# Greasy Helices, Charged Edges: Fitting a Nanobody to a DUF559 Domain Protein

How does a small protein hold a surface that is oily in the middle and charged at the rim? The site studied here, on a DUF559 domain-containing protein from Thermomonosporaceae, poses that problem. Two helical stretches offer leucines and a methionine, which favor greasy partners. Around them lie acidic and polar residues, and next to them a tail rich in arginine. A binder has to cover the oil without leaving the charges unanswered.

Target sequence: MGFPRPQTQVPAMGPRGERLYVDLGYEAFRVGLEYDGERHHTGRANRARDERRRRWLATEMGWEIIPVTKDFLARPVPYLEALLTALLQRGWNPDGTTMDHIATRLSRRRR

Starting nanobody: QVQLVESGGGLVQAGGSLTLSCVASGRTSSIKQMGWFRQAPGKEREFVAAIYLIGGYTNYADSVKGRFTISRDDAKNTVYLQMNSLKPEETAVYYCAAARSFRRLDSPEDADYWGQGTQVTVSS

Structure prediction before any mutation:
């Protein structure tokens, strides 16, 4: 697609100095993607923990985490445009050829 | 709600130069691209140039490459079209356009917002 290759399990520091992780992302730009589907078997405590972790990452560690749902496979364009926006705003500087490839592939996807 | 207001149109001799401006106002944070289209009498509106508001990447119609330059001033929410070496066939109403998508803005269907247009007349 033209985007840089993301890392899995990107480390970040928690509020007590502990290690937190971002599922998929770009450490240099502090942009991440995490699955945010319904997790009925996860329970209230786990959802609250995830919400606190994401809030800490965003407000204190400067991360932008894009929530990805099961809809991604059917409708990827909104997620890809959010990723492109976040990366460009945080200093990713692709050349014109890369940008043109991304724009062309976005134009070919109706969704 | 985004409003686009063009200015800078007018009468110019063939071979001359003219600079168009387009000021965007309203909810401009969603705009990813701005650009210019033109429409001569009896013809379809055609793409001239576009620029991405993040990164500054530009695209031009083949007929204007090397003569026209699109640029931006982010502080003023303004996009400019510098037109050099103008030809009589470039007489048209020039429209500013904006899009909320990174999809290529090279066809009128890709624009989400339009200005009212500014007349450019190139005399021979």
């Amino acid at each position: 697609m033209g985007f840089p290759r993301p890392q899995t399990q990107v480390p970040a520091m928690g509020p007590r100095g502990e290690r937190l992780y971002v599922d998929l992302g770009y450490e240099a730009f502090r942009v991440g993607l995490e699955y945010d589907g319904e997790r009925h078997h996860t329970g209230r405590a786990n959802r609250a923990r995830d919400e606190r972790r994401r809030r800490w990452l965003a407000t204190e560690m400067g991360w932008e985490i894009i929530p990805v749902t099961k809809d991604f496979l059917a409708r990827p364009v909104p997620y890809l445009e959010a990723l492109l926006t976040a990366l460009l705003q945080r200093g990713w500087n692709p050349d014109g050829t890369t940008m043109d490839h991304i724009a062309t592939r976005l134009s070919r996807r109706r969704r | 709600q985004v409003q686009l207001v063009e200015s800078g149109g007018g009468l110019v001799q063939a071979g001359g130069s003219l600079t168009l401006s387009c000021v965007a106002s309203g909810r401009t944070s969603s705009i990813k691209q701005m650009g210019w289209f033109r429409q001569a009498p009896g013809k379809e509106r055609e793409f001239v140039a576009a620029i991405y508001l993040i990164g500054g990447y530009t695209n031009y119609a083949d007929s204007v490459k090397g003569r026209f330059t699109i640029s931006r001033d982010d502080a003023k929410n303004t996009v400019y079209l510098q037109m050099n070496s103008l030809k009589p066939e470039e007489t048209a109403v020039y429209y500013c356009a904006a899009a909320r998508s990174f999809r290529r803005l090279d066809s009128p269907e890709d624009a989400d917002y339009w200005g009212q247009g500014t007349q450019v007349t190139v005399s021979s």

Structures and binding effects alike are model predictions here, not experimental findings. Numbering runs sequentially along each chain shown, not by an antibody scheme. Each round alters the running best, which at first is the starting nanobody.

## Y52F/Y57I/F102K

What happens when three aromatic positions change together? In CDR2, Y52 packs against the target's M99, while Y57 packs on P94, G96 and M99 and its side chain hydrogen-bonds to the backbone of P94. In CDR3, F102 lies over E81, L84, T85, L88 and M99, and its own backbone hydrogen-bonds to E81.

The trio is predicted to bind far worse, so the running best stays. The model no longer finds a dependable placement for the nanobody. A charged lysine in place of a greasy ring may be part of the reason, but the three changes can't be separated.

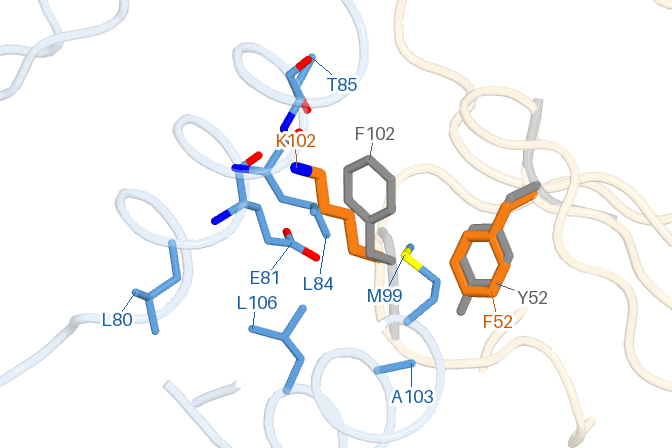
Y52F and F102K laid onto the earlier design's pose, near the target's E81, L84, T85 and M99; old side chains are gray, new ones orange and target residues blue. Throughout, dashed lines are the polar contacts of just the one model drawn; the description keeps to bonds found in a majority of the models.

## K32I/F102K

Does F102K fare differently beside a change in CDR1? K32 only brushes the target's T85, while F102 has the broad helix contacts already described.

This pair is computed to be strongly unfavorable, and the running best is kept. Again no reliable placement emerges. F102K is common to both rounds so far, and a charge over leucines is a plausible cause, though K32I could contribute.

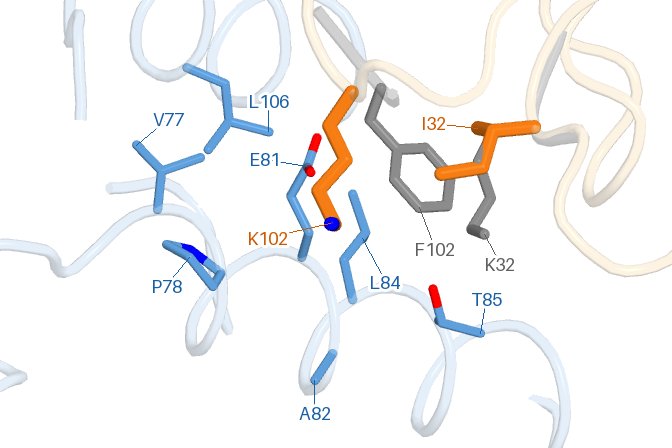
K32I and F102K laid onto the earlier design's pose, near the target's E81, L84 and T85.

## S101K

Can S101 in CDR3 become lysine? The serine is small and hydrogen-bonds to the target's E81. Lysine is longer and positively charged, and E81 is an acid.

On its own, this change is predicted to be severely damaging; the running best is unchanged. The modelled complex loses its definite arrangement. Opposite charges should attract, so charge alone doesn't explain the result; lysine's extra bulk may be the difficulty.

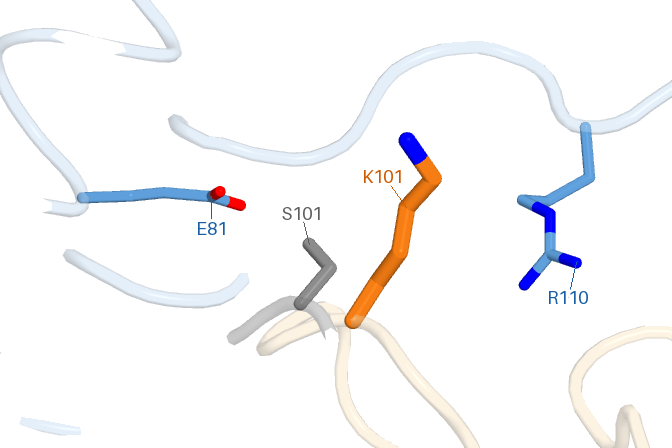
S101K, with the target's E81 and R110.

## Y52V/R103T/R104L

How much depends on the two neighboring arginines in CDR3? The side chain of R103 hydrogen-bonds to the backbone of L106 and R109 and packs on L106 and S107. R104 forms a salt bridge with D100, hydrogen-bonds to T104, and uses its backbone to hydrogen-bond to S107. Both are replaced by uncharged residues, while Y52, the M99 contact, becomes valine.

Binding is predicted to diminish greatly, and the running best remains. The model can't place this version with confidence. Leucine can't form a salt bridge with D100, which probably hurts, but the other two changes share the suspicion.

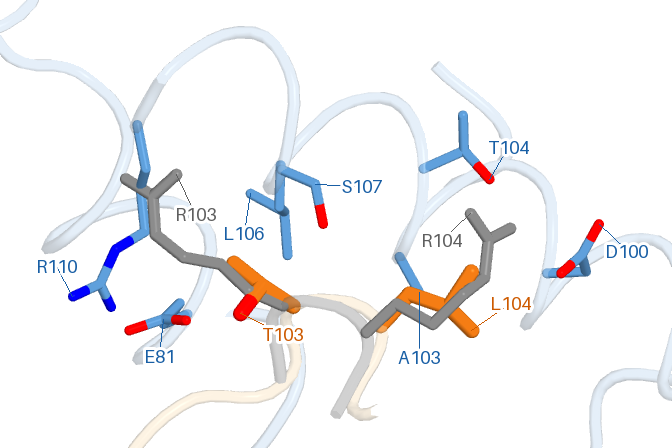
R103T and R104L, near the target's D100, T104, L106 and S107.

## Y52T/Y57L/F102I

Would non-aromatic side chains serve at the three aromatic positions? Y52 and Y57 both touch M99, Y57 also reaches P94 and G96, and F102 spans the first helix from E81 to L88 as well as M99.

The combination is computed to be highly unfavorable and is set aside. No trustworthy pose survives. Isoleucine and leucine are still greasy, so what is lost may be the flat breadth of the rings, though the round can't say which ring matters most.

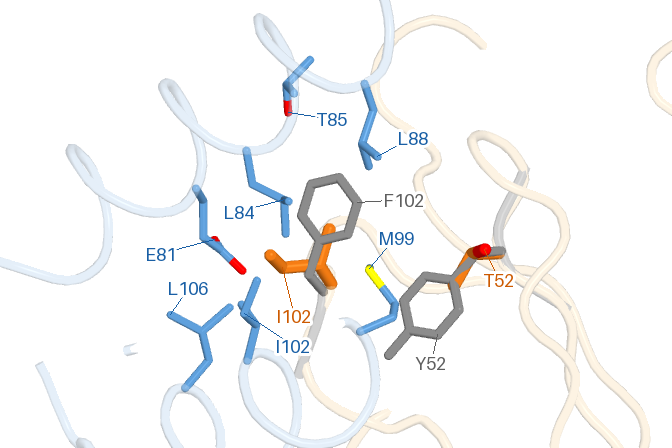
Y52T and F102I laid onto the earlier design's pose, near the target's E81, L84, L88 and M99.

## Y57L/F102G

What if Y57 becomes leucine and F102 is stripped to glycine? The tyrosine holds P94 through both packing and a hydrogen bond, and the phenylalanine covers the leucines of the first helix.

This version is predicted to bind far worse, leaving the running best in place. Its position on the target is no longer well defined. Glycine has no side chain with which to cover the leucines, a likely handicap, but Y57L changes at the same time.

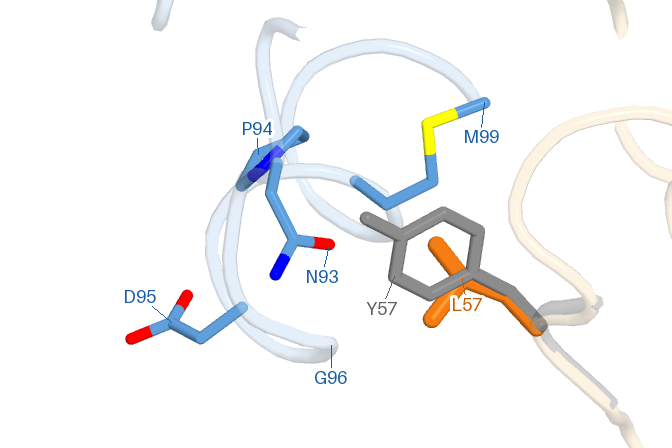
Y57L laid onto the earlier design's pose, near the target's P94, G96 and M99.

## Y57Q/R104N

Can polar but uncharged side chains stand in for Y57 and R104? Y57 combines packing on P94, G96 and M99 with a hydrogen bond to the backbone of P94. R104 pairs with the acid D100 and also bonds to T104 and S107.

The answer is computed to be strongly unfavorable, so neither change is kept. The model offers no settled complex. Asparagine is neutral and can't replace arginine's salt bridge, though the loss of the tyrosine ring may matter as much.

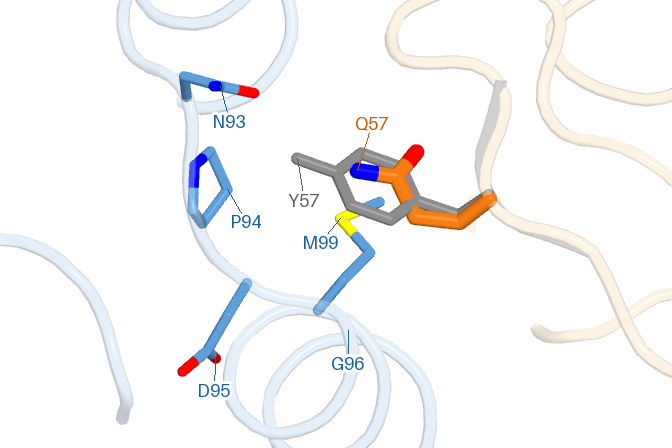
Y57Q laid onto the earlier design's pose, near the target's P94, G96 and M99.

## I54T/S101M

Here a greasy residue turns more polar and a polar one turns greasy. Does the trade work? I54, in CDR2, packs on the target's L88 and Q89; S101 hydrogen-bonds to E81.

The swap is predicted to be severely damaging, and the running best holds. Confidence in the docked arrangement disappears. Methionine lacks the hydroxyl that serine offers E81, which is one likely cost; I54T may be another.

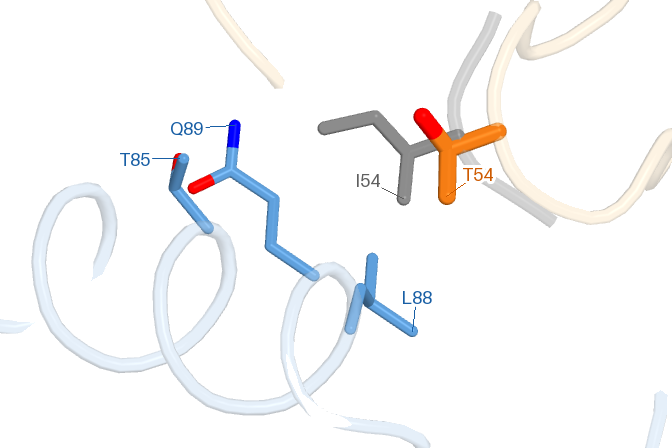
I54T, with the target's T85, L88 and Q89.

## I54L

What does a much subtler change at the same position do? Isoleucine and leucine have the same atoms in a different arrangement, and I54 starts from contacts with L88 and Q89.

I54L is predicted to boost binding, so it joins the running best. L54 still packs on L88 and Q89 and now also meets T85. The likely benefit is that leucine stays greasy while its different shape covers a little more of the helix.

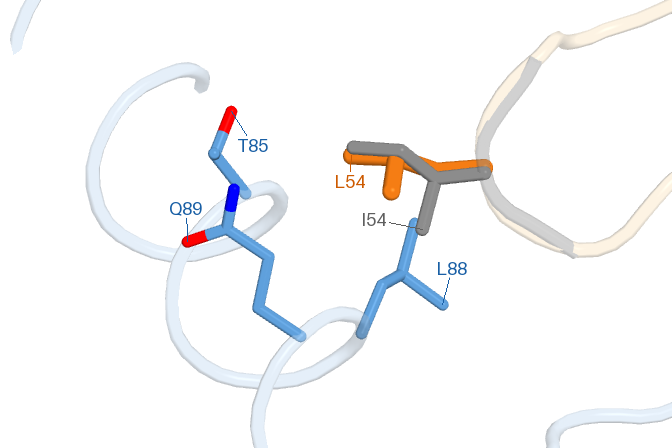
I54L, with the target's T85, L88 and Q89.

## Y57A

How much does Y57 contribute when it alone is cut back? Its side chain packs on P94, G96 and M99 and hydrogen-bonds to the backbone of P94; alanine keeps almost none of that side chain.

The loss is predicted to be severely damaging, and Y57 stays. The nanobody no longer has a clear place on the target. With nothing else altered, the effect belongs to this position, probably because ring and hydroxyl both vanish.

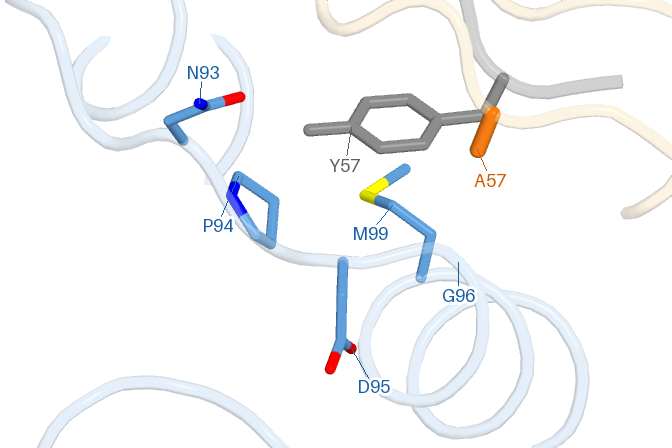
Y57A, near the target's P94, G96 and M99.

## K32R/G55N/R103K

Can three modest changes at the edges of the interface help together? K32 just grazes T85, and G55 in CDR2 has no steady target contact. R103 packs on L106 and S107, while its side chain hydrogen-bonds to the backbone of L106, R109 and R110.

Together they are predicted to be advantageous, and all three enter the running best. R32 now hydrogen-bonds to T85 and N55 packs on L88. K103 still packs on L106 and S107 but bonds only to the backbone of R109. Elsewhere, Y57 moves its hydrogen bond from P94 to the backbone of G96 and stops packing on P94, and F102 leaves T85. The new contacts from R32 and N55 may outweigh these losses, but no single change can claim the gain.

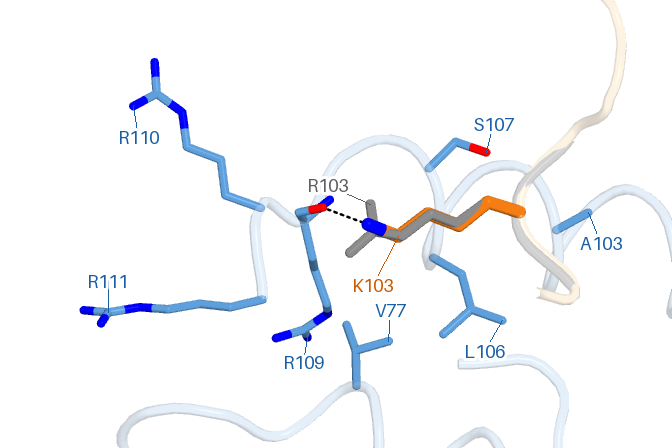
R103K, near the target's L106, S107 and R109.

## L54T/S101N/F102L

Can three contact residues be exchanged for smaller or differently shaped ones? L54 packs on T85, L88 and Q89. S101 hydrogen-bonds to E81. F102 covers E81, L84 and L88, with its backbone also bonded to E81.

The set is computed to be very unfavorable, and the running best stands. A stable answer for the pose is missing. Threonine is more polar than leucine and probably suits L88 less well, yet the other two changes could be just as costly.

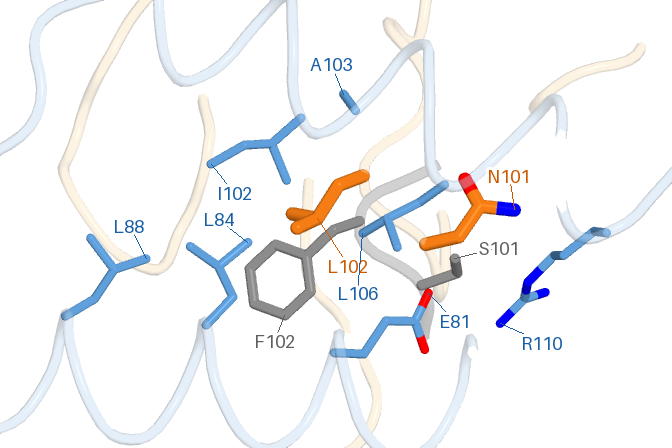
S101N and F102L, near the target's E81, L84 and L88.

## Y57F/R104S

What if Y57 loses only its hydroxyl while R104 shrinks to serine? Y57 packs on G96 and M99 and hydrogen-bonds to the backbone of G96. R104 has its salt bridge with D100, packing on A103, and hydrogen bonds to T104 and, through its backbone, S107.

This pair is predicted to bind far worse and is not adopted. F57 keeps only M99, and S104 is left with a marginal contact at S107. The F102 backbone bond to E81 and the K103 bond to R109 also go. Serine carries no charge to pair with D100, a probable part of the loss, though Y57F is not cleared.

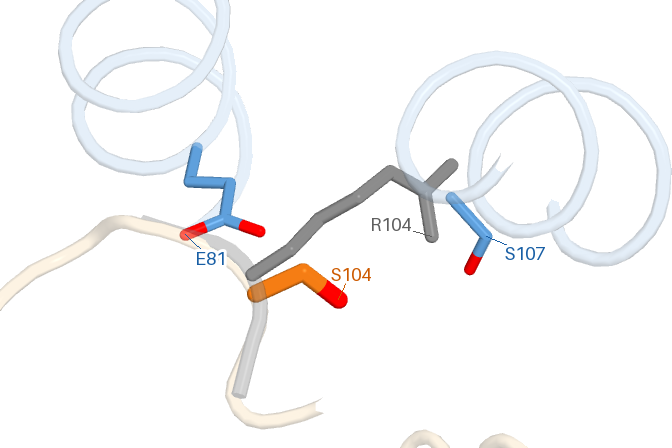
R104S, with the old binder laid onto the new pose, near the target's E81 and S107.

## Y52D/Y57K/S101A

How does the site receive charges in CDR2 and a bare methyl in CDR3? Y52 packs on M99, Y57 touches G96 and M99 with a hydrogen bond to the G96 backbone, and S101 bonds to E81.

Binding is predicted to diminish severely, so the earlier residues remain. The model fails to fix the nanobody in one place. An aspartate facing greasy M99 is a likely mismatch, but the three effects are tangled.

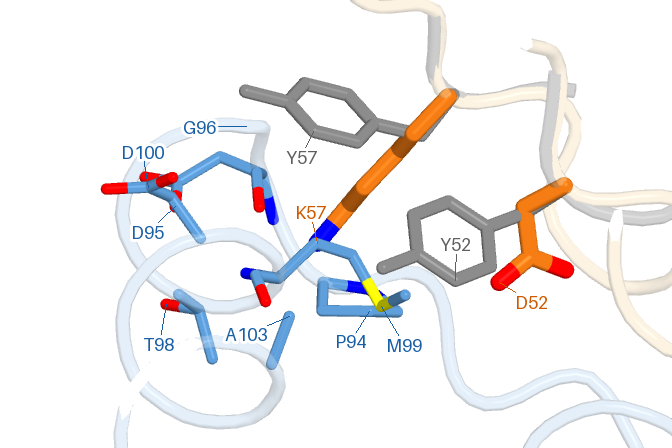
Y52D and Y57K laid onto the earlier design's pose, near the target's G96, M99 and D100.

## R32A/S101K/K103Q

What follows when positive charge leaves two positions and arrives at a third? R32 hydrogen-bonds to T85; S101 bonds to E81; K103 packs on L106 and S107 and bonds to the backbone of R109.

The rearrangement is computed to be strongly unfavorable, and the running best is retained. Where the nanobody sits becomes uncertain. S101K was harmful alone in the starting design, so it may be enough here too; the parts played by R32A and K103Q stay unknown.

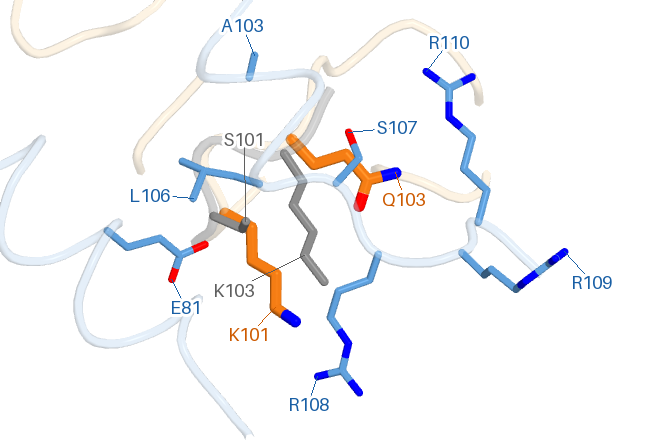
S101K and K103Q, near the target's E81, L106, S107 and R109.

## R32K/N55V/F102W

Is a larger aromatic welcome at position 102, with R32 and N55 changed too? R32 hydrogen-bonds to T85 and N55 packs on L88. F102 packs on E81, L84 and L88, and its backbone bonds to E81.

The trio is predicted to be severely damaging and goes no further. The nanobody takes a different pose. W102 packs on G96 and M99 and hydrogen-bonds to D100, V55 packs on E81 and L84, and K32 has only a faint contact with D100. Tryptophan is bulkier than phenylalanine and may not fit the original arrangement, but the other changes could also drive the shift.

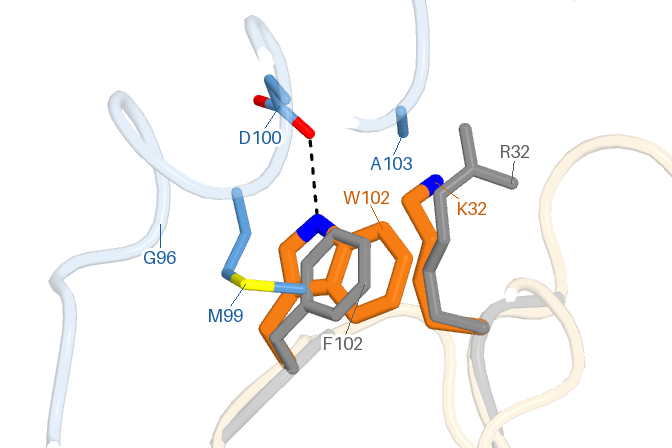
R32K and F102W, with the old binder laid onto the new pose, near the target's G96, M99 and D100.

## F102Q

What does position 102 need when nothing else moves? F102 packs on E81, L84 and L88, and its backbone hydrogen-bonds to E81. Glutamine is polar and lacks a ring.

The single change is predicted to bind far worse, and F102 is kept. No convincing complex remains. Here the harm belongs to position 102 itself, most likely because a polar side chain is a poor partner for leucines.

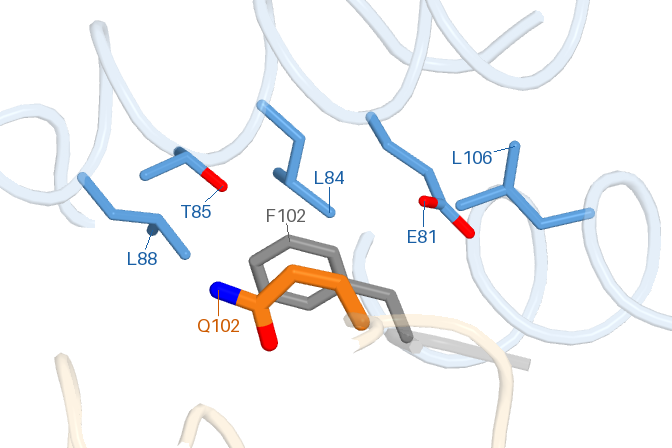
F102Q, near the target's E81, L84 and L88.

## Y57H/S101T

Can Y57 become another ring with polar character while S101 becomes a slightly larger residue that keeps its hydroxyl? Y57 packs on G96 and M99 and bonds to the G96 backbone; S101 bonds to E81.

The pair is predicted to bind better and becomes the running best. H57 still packs on G96 and M99 and now hydrogen-bonds to D100, while T101 keeps the bond to E81. R104 gives up its salt bridge with D100 and its hydrogen bond to T104, packing on T104 instead. Histidine's mix of aromatic and polar character plausibly suits this spot, though the two changes aren't separated.

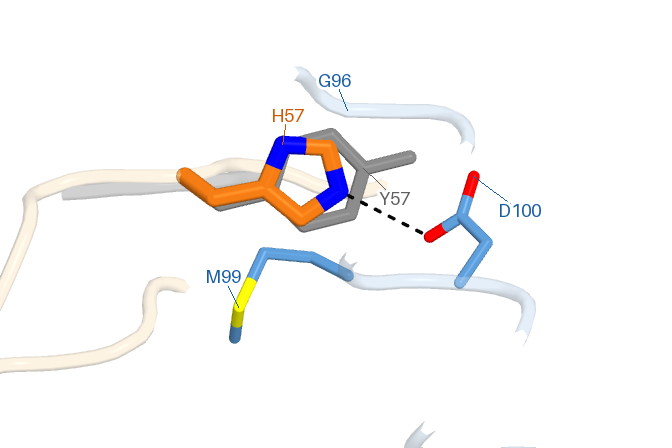
Y57H, near the target's G96, M99 and D100.

## The design that results

The last running best is also the best overall, predicted to bind far better than the starting nanobody. It carries K32R, I54L, G55N, Y57H, S101T and R103K.

Final design: QVQLVESGGGLVQAGGSLTLSCVASGRTSSIRQMGWFRQAPGKEREFVAAIYLLNGHTNYADSVKGRFTISRDDAKNTVYLQMNSLKPEETAVYYCAAARTFKRLDSPEDADYWGQGTQVTVSS

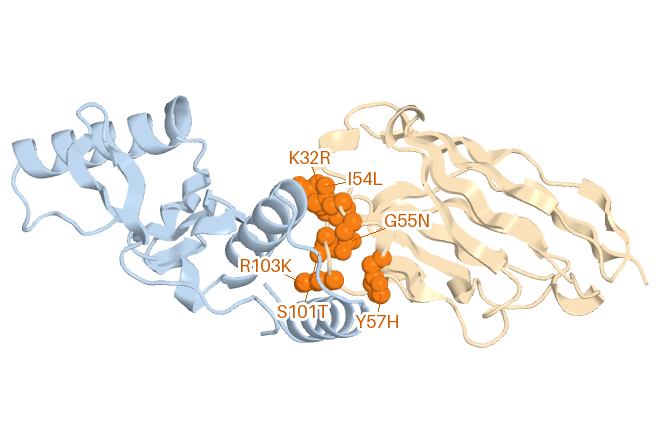
The whole final complex, with the target pale blue, the binder pale orange, and the side chains that differ from the start shown as orange spheres.

## What this target wants from a binder

The predictions favor a greasy center. Position 102 carries much of it: phenylalanine covers E81, L84 and L88, and glutamine alone is harmful. Every other replacement there also fares badly, though always in company. Beside it, position 54 prefers leucine to isoleucine for T85, L88 and Q89; threonine appears only in losing combinations.

Position 57 calls for a ring that also has polar character. Alanine alone is damaging, and histidine, which packs on G96 and M99 and bonds to D100, is accepted alongside S101T. Y52 is best left on M99, although its replacements were never tested singly.

Position 101 favors a small side chain with a hydroxyl for E81: serine and threonine serve, while lysine alone does not. At 103, a positive side chain, arginine or lysine, suits L106, S107 and the backbone of R109. Keeping arginine at 104 is the cautious choice, since its neutral replacements all sit in losing combinations, even though its D100 salt bridge is absent from the final model. At the edge, R32 and N55 add contacts with T85 and L88, but their separate worth is unresolved.

What the predictions advise against is charge or polarity over the leucines, loss of the ring at 57, and bulk at 101.